Student: The target is a DinB family protein from Geothrix.

Target sequence: MSQPWTTLFSLNRQVLMARNLADVTQDQADQPPAPHVNSITWILTHLVENRRWLLETLLESGDRPAATGPRSLAQLDAAMDETQAALAEAFDGVVDWREPRTHPVIQVALPLEQIVGTFLMEEAYHLGQIGTARKLMGMPGAMKAPETAKV

Starting minibinder: DRERYRRLARRLVRFAERKAETVDDADRRQLRELIDEIKANPDGLDPEAYYSIYFFLEDLGFDASELREVFAQ

The two are predicted to dock like this:
């Protein structure tokens, strides 16, 4: 059973994130690709934290997630899979998508569906930044590889 | 929770004023426009506007942990 939100977050994970991280080494991920531009590791850590904040909001646990310290690509990749599964379960449990809840980042009341939308939008935006980081490091663009590949 | 939103608005103005001292002219102009917009709404902004402000500030490159602390008070 697939919620529309589950589908959208799965596309982020399986298409945007997986393709943009292909062949990225830990050293590449840790290096800011340009002055004042966040590293891939920073972006992924930020996204893991965002997914955990969203989960807390969906589950109404009341606990703030612990700050995510530095992590390897392998740890971040595993955390994204864990949060993906947890998000799918949490979305299935929502009874009323219009129910106001406190947005965990900005601390204002918004309908739950709007809160989820802000996290989806921010995640997709940052995944685009990873694509830019790949290009700045001289790697192939993630979305161009399927055009030249024949199966 | 209107008083909470008014307090948040005041914290955002002080944050933006402080950062305006350290950024380039283009970013400073954008921060001044944000300050003017917040001050034009003395009773606070709609809740949805605060996410737009957060995302705008994050996109300017300010530290997300610092921004979240401003909002968390």
């Amino acid at each position: 059973m697939s919620q529309p939100w589950t589908t959208l977050f799965s596309l982020n994970r399986q298409v945007l994130m997986a393709r943009n991280l292909a062949d990225v080494t830990q050293d590449q991920a840790d290096q800011p690709p340009a002055p004042h531009v966040n590293s891939i590791t920073w972006i992924l850590t930020h996204l893991v934290e965002n997914r955990r904040w969203l989960l807390e909001t969906l589950l109404e646990s009341g606990d703030r997630p612990a700050a995510t310290g530095p992590r390897s690509l392998a740890q971040l990749d595993a955390a994204m899979d864990e949060t993906q599964a947890a998000l799918a379960e949490a979305f299935d449990g929502v009874v009323d998508w219009r129910e106001p809840r406190t947005h965990p980042v900005i601390q204002v009341a918004l309908p739950l569906e709007q809160i989820v939308g802000t996290f989806l939008m921010e995640e997709a935006y940052h995944l685009g930044q990873i694509g830019t980081a790949r290009k700045l490091m001289g790697m192939p663009g993630a979305m161009k590889a399927p055009e030249t590949a024949k199966v | 929770d209107r008083e909470r939103y008014r307090r948040l608005a005041r914290r955002l103005v002080r944050f933006a004023e402080r950062k305006a001292e350290t950024v380039d002219d283009a970013d400073r102009r954008q921060l001044r426009e944000l300050i003017d917009e917040i001050k034009a709404n003395p009773d606070g902004l709609d809740p949805e506007a605060y996410y737009s402000i957060y995302f705008f500030l994050e996109d300017l490159g300010f530290d997300a942990s610092e921004l979240r602390e401003v909002f968390a008070q």

The structures and binding effects here are plausible, but all are computed rather than measured.

Does binding get worse or better with E to Q at position 48, in the binder's third helix, where E rests against target L110?

Tutor: Most likely neither, by prediction, so the parent sequence stays. Q48 only grazes target L110 and Q114. The charge here seems dispensable.

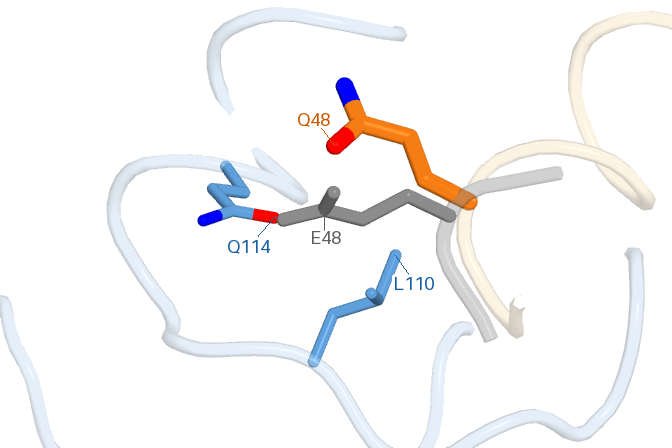
E to Q at position 48 beside target L110 and Q114, with the old side chain gray, the new orange and target residues blue. Here and below, any dashes link polar atoms that lie close in one sampled model; some don't hold up in repeat predictions, and the text doesn't count them.

Student: Good or bad for binding: L to I at position 8, E to L at 48, D to L at 59 and R to K at 68? L8 in helix 1 brushes target I106 and V108, and E48 meets L110. D59 in helix 3 hydrogen-bonds to target Y125, and R68 in helix 4 bonds to N50 and touches V105.

Tutor: Predicted to be neither, so nothing carries forward. I8 stays peripheral, L48 keeps target L110, L59 leans on Y125, and K68 lies against W53 and V105. Packing may offset the lost hydrogen bonds.

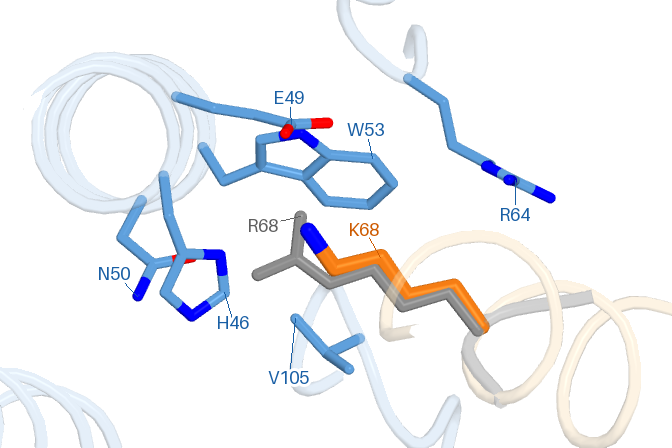
R to K at position 68, with target N50, W53 and V105.

Student: What's the outcome of E to D at position 48, Y to R at 51 and F to W at 55, all in helix 3? E48 touches target L110, Y51 contacts I106 and M121 and hydrogen-bonds to T118 and E122, and F55 covers M121 and Y125.

Tutor: A predicted reduction, with no reliable placement of the binder. Charge and extra bulk may suit this largely greasy patch poorly, but the changes can't be separated.

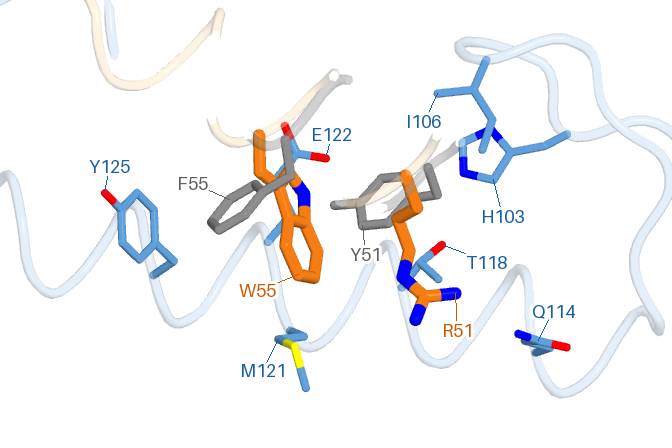
Y to R at position 51 and F to W at 55, with target I106, T118, M121 and Y125.

Student: Is it worse or better with Y to E at position 50, D to E at 59 and R to H at 68? Y50 in helix 3 skims target I106 and V108, while D59 bonds to Y125 and R68 to N50.

Tutor: Worse, the prediction suggests, and the binding mode is uncertain. Perhaps an acid is unwelcome beside those nonpolar residues, or histidine lacks arginine's reach.

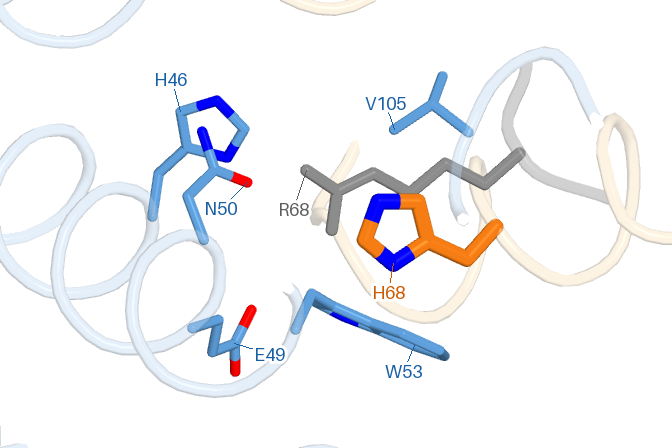
R to H at position 68, with target N50, W53 and V105.

Student: Good or bad: E to T at position 48, F to Y at 71 and A to V at 72? E48 meets target L110. In helix 4, F71 sits against target I106, and A72 grazes R64 and Q107.

Tutor: Bad, as modelled, with no trustworthy complex to inspect. Threonine and valine both branch near the backbone, which helices tend to dislike, so that may contribute.

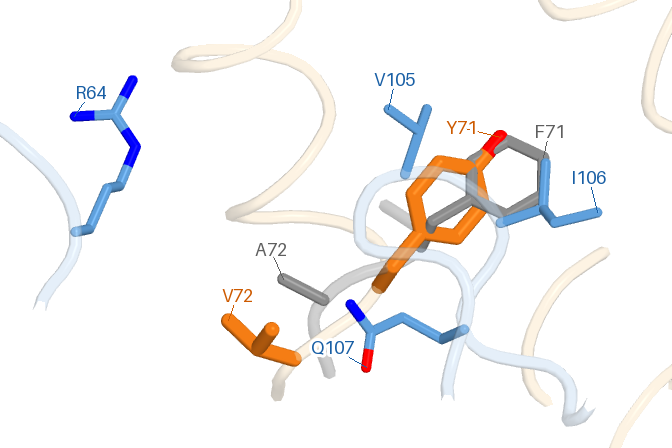
F to Y at position 71 and A to V at 72, with target R64, I106 and Q107.

Student: What comes of A to M at position 72 alone, where alanine just reaches target R64 and Q107?

Tutor: A predicted reduction. The placement is too uncertain to explain why, but a longer nonpolar side chain apparently isn't enough here.

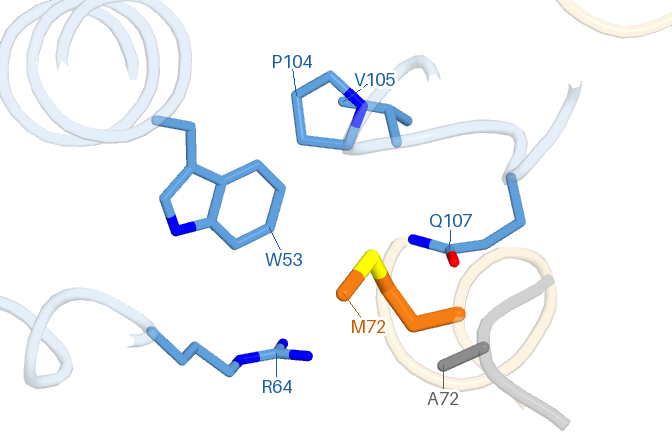
A to M at position 72, with target R64 and Q107.

Student: Is it worse or better with L to M at position 12, D to P at 63, F to L at 71 and A to L at 72? L12 in helix 1 and D63 in a loop have no lasting target contact. F71 touches target I106, and A72 brushes R64 and Q107.

Tutor: Far better, by prediction, and this mutant becomes the parent sequence. L71 contacts target I106 and Q107, L72 rests on Q107, P63 skims W42, and M12 stays clear. Binder L8, L45 and Y50 also settle onto the target's 106–108 stretch, while Y5 and E48 lose their packing. The leucines may fit that stretch better, and proline may steady the turn into helix 4, but no single change can take the credit.

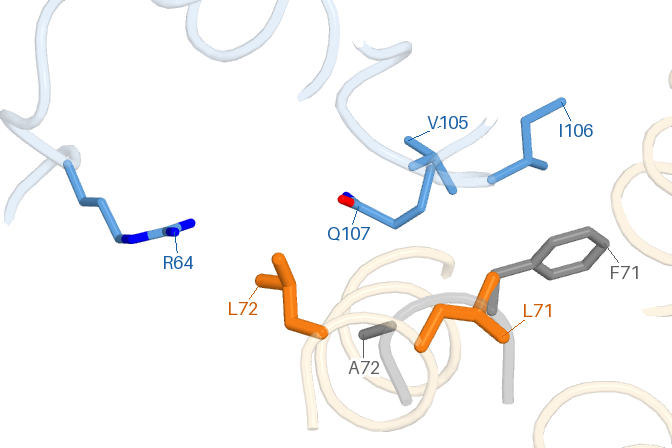
F to L at position 71 and A to L at 72, with target I106 and Q107.

Student: Good or bad: Y to I at position 51, E to M at 58, G to D at 61 and L to A at 72? Y51 now bonds to target H103 and T118, and E58 in helix 3 to H46, H126 and N38. Loop residue G61 grazes target N38 and W42, and L72 meets Q107.

Tutor: Bad, in the prediction. I51 touches target L110, Q114 and T118, D61 brushes H36, N38 and Q129, and A72 still reaches Q107. M58 lies against target E122, Y125 and H126, but its side chain can't replace glutamate's bonds to the histidines, a plausible cost.

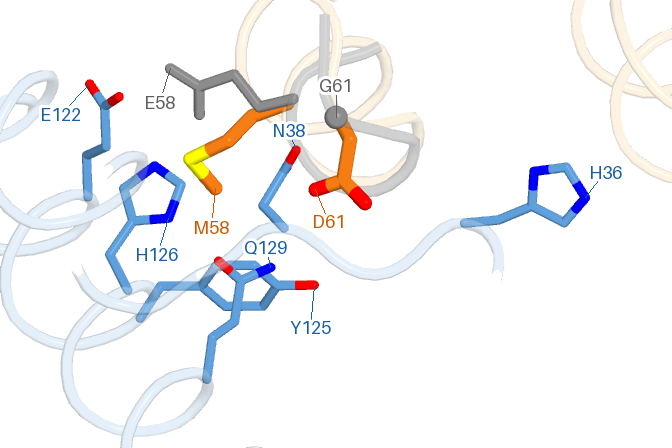
E to M at position 58 and G to D at 61 near target N38, E122 and H126, with the old binder laid onto the new pose.

Student: What's the outcome of Y to H at position 54, F to M at 62 and A to I at 64? Y54 in helix 3 contacts target V105 and I106 and bonds to E122. Loop residue F62 skims target W42, and A64 in helix 4 sits against W53.

Tutor: A large predicted reduction. H54 only grazes target V105, M62 still skims W42, and I64 presses on E49 and W53. The binder shifts, and its R4, L8 and L45 lose their hold on target Q107 and V108. Weaker anchoring at 54 or crowding at 64 could be responsible.

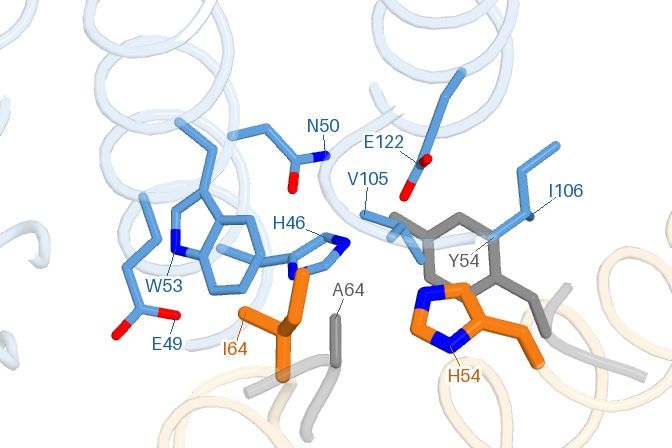
Y to H at position 54 and A to I at 64, with target E49, W53, V105 and E122.

Student: Is it worse or better with R to F at position 32, Y to I at 51 and F to M at 55? R32 in helix 2 has no regular target contact, Y51 bonds to target H103 and T118, and F55 lies on M121 and E122.

Tutor: Better, the modelling suggests, giving a new parent sequence. F32 stays off the target, I51 rests on target T118, and M55 spans M121, E122 and Y125. Binder Y50 also gains target V108, and R68 gains P104 and V105. Slimmer side chains may let helix 3 seat better. I51 also appears in the previous mutant with E58 replaced, so it guarantees nothing alone.

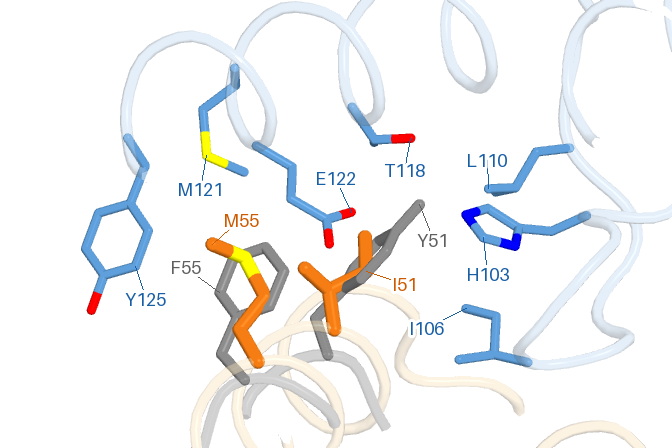
Y to I at position 51 and F to M at 55, with target T118, M121, E122 and Y125.

Student: Good or bad: M to F at position 12, L to W at 67 and R to G at 68? M12 is off the interface, and L67 in helix 4 brushes target V105. R68 lies along target W53, P104 and V105, bonding to P104's backbone.

Tutor: Predicted to be very bad, with no dependable pose. Glycine removes the side chain behind those contacts and may loosen the helix, while the new aromatics could crowd the fold.

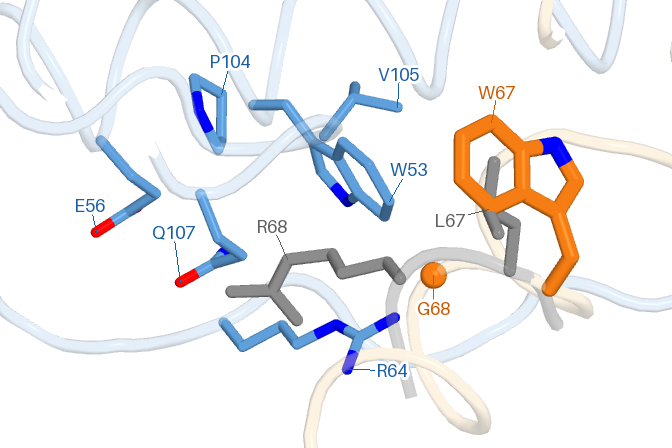
R to G at position 68 and L to W at 67, with target W53, P104 and V105.

Student: What comes of Y to Q at position 50, E to F at 58 and L to A at 72? Y50 covers target I106 and V108, E58 bonds to H46 and H126, and L72 touches Q107.

Tutor: A large predicted reduction, with the binder's position unresolved. Phenylalanine can't reproduce those bonds, and the other changes probably thin the packing.

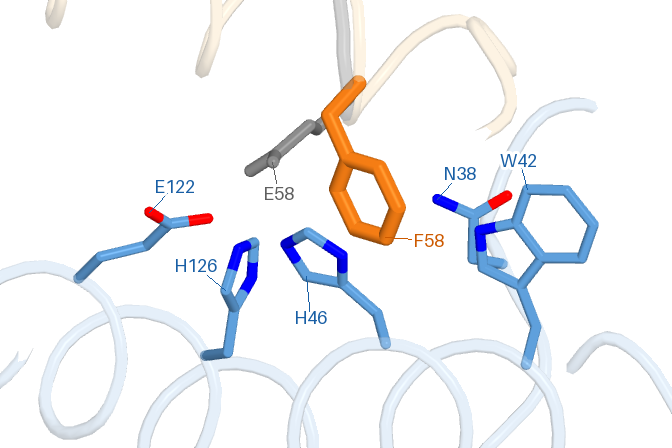
E to F at position 58, with target N38, H46 and H126.

Student: Is it worse or better with just L to E at position 72, against target Q107?

Tutor: Far worse, by prediction, and no convincing complex emerges. This isolates position 72, where leucine is preferred to an acid. Since methionine also fares poorly in the starting design, shape may matter as well as polarity.

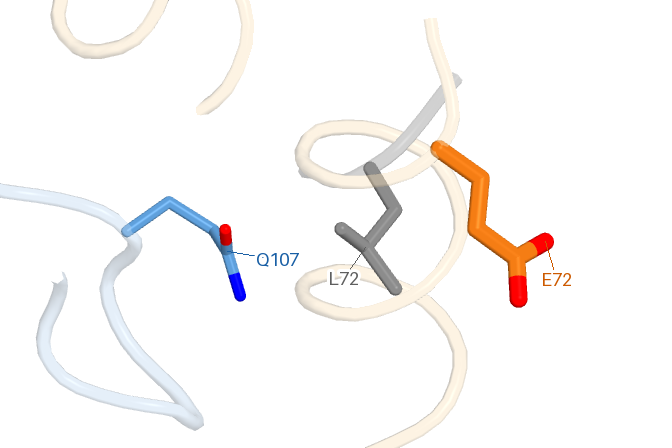
L to E at position 72 beside target Q107, with the mutant laid onto the earlier design's pose.

Student: Good or bad: Y to Q at position 54 alone? The tyrosine contacts target V105, I106 and E122, and hydrogen-bonds to the last.

Tutor: Good, as predicted, and this becomes the parent sequence. Q54 keeps the packing with target V105 and I106 and the bond to E122, though binder R68 loses its packing with P104. Flexible glutamine may do both jobs with less bulk, whereas histidine, in its mutant, does neither well.

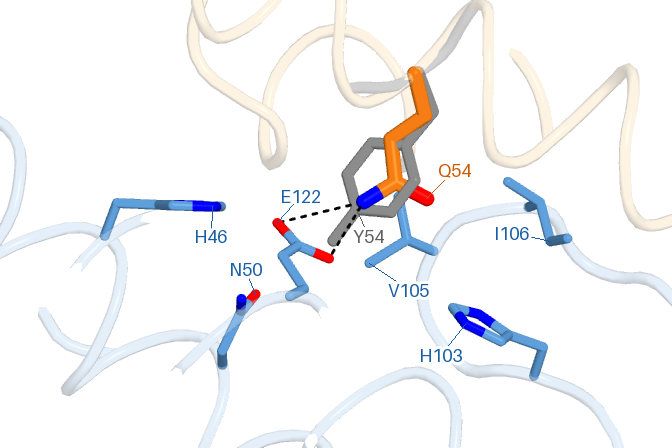
Y to Q at position 54, with target V105, I106 and E122.

Student: What's the outcome of L to D at position 8, E to K at 58 and S to A at 65? L8 meets target Q107, and S65 in helix 4 touches W53. E58 bonds to the target histidines but lies near the like-charged E122.

Tutor: A large predicted reduction, without a credible pose. Lysine might complement target E122, but it can't accept hydrogen bonds as glutamate does. Aspartate at 8 could also disturb the packing.

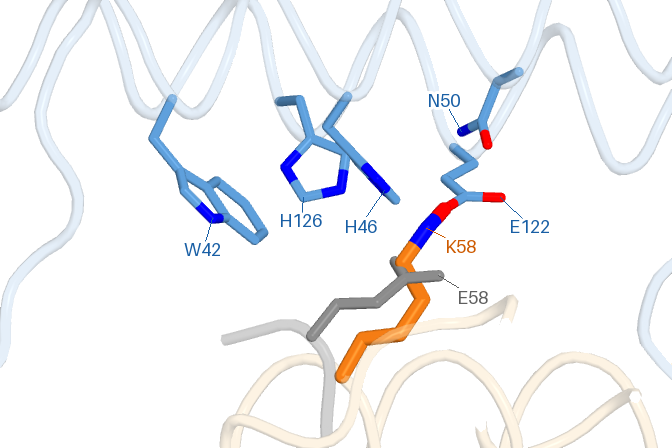
E to K at position 58, with target H46, E122 and H126.

Student: Is it worse or better with L to A at position 8, L to V at 45 and M to F at 55? L8 contacts target Q107, loop residue L45 meets V108, and M55 spans M121, E122 and Y125.

Tutor: Worse, the prediction indicates. V45 and F55 keep those partners, but A8 loses contact, and binder R4 loses its bond to the backbone of target Q107. Helix 1's loosened grip is a possible cause.

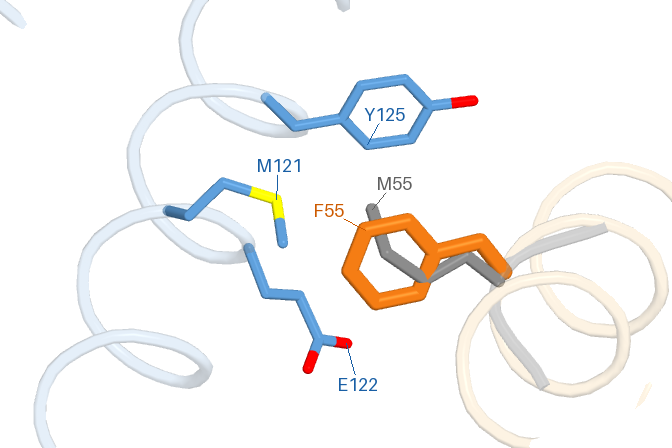
M to F at position 55, with target M121, E122 and Y125.

Student: Good or bad: Q to Y at position 54, G to S at 61, S to Y at 65 and L to K at 72? Q54 engages target V105, I106 and E122, G61 grazes N38 and W42, S65 touches W53, and L72 meets Q107.

Tutor: Very bad, as modelled, with no reliable arrangement. It undoes the favorable glutamine, puts a charge at 72 again and may crowd target W53.

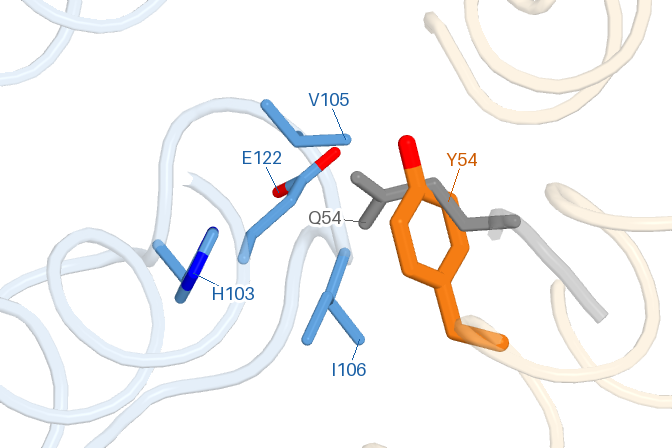
Q to Y at position 54, with target V105, I106 and E122.

Student: Which design is best overall, and what does this target want?

Tutor: The parent sequence with Q54, predicted to bind far better than the start. It also carries M12, F32, I51, M55, P63, L71 and L72.

Final sequence: DRERYRRLARRMVRFAERKAETVDDADRRQLFELIDEIKANPDGLDPEAYISIQMFLEDLGFPASELREVLLQ

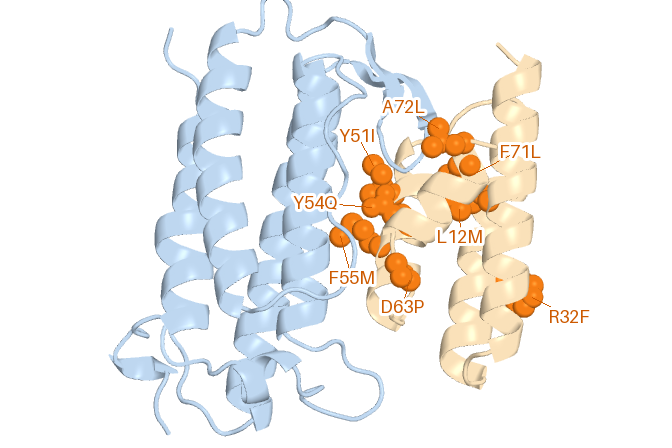
The final complex, with the target pale blue, the binder pale orange and side chains that differ from the start as orange spheres.

Tutor: The predictions favor nonpolar packing around the target's 105–108 stretch, from binder L8, L45, Y50, L71 and L72, with R4 bonding to Q107's backbone. Along helix 3, they favor moderately sized I51 and M55 against target T118, M121 and Y125, and glutamine at 54 to reach E122.

They also favor an acid at binder position 58 for target H46 and H126. Beside target W53, small residues at binder positions 64 and 65 and a long basic one at 68 appear suitable.

They disfavor charge at 72 and, less certainly because those changes come in groups, replacing E58, shortening L8 or R68, and adding bulk near target W53.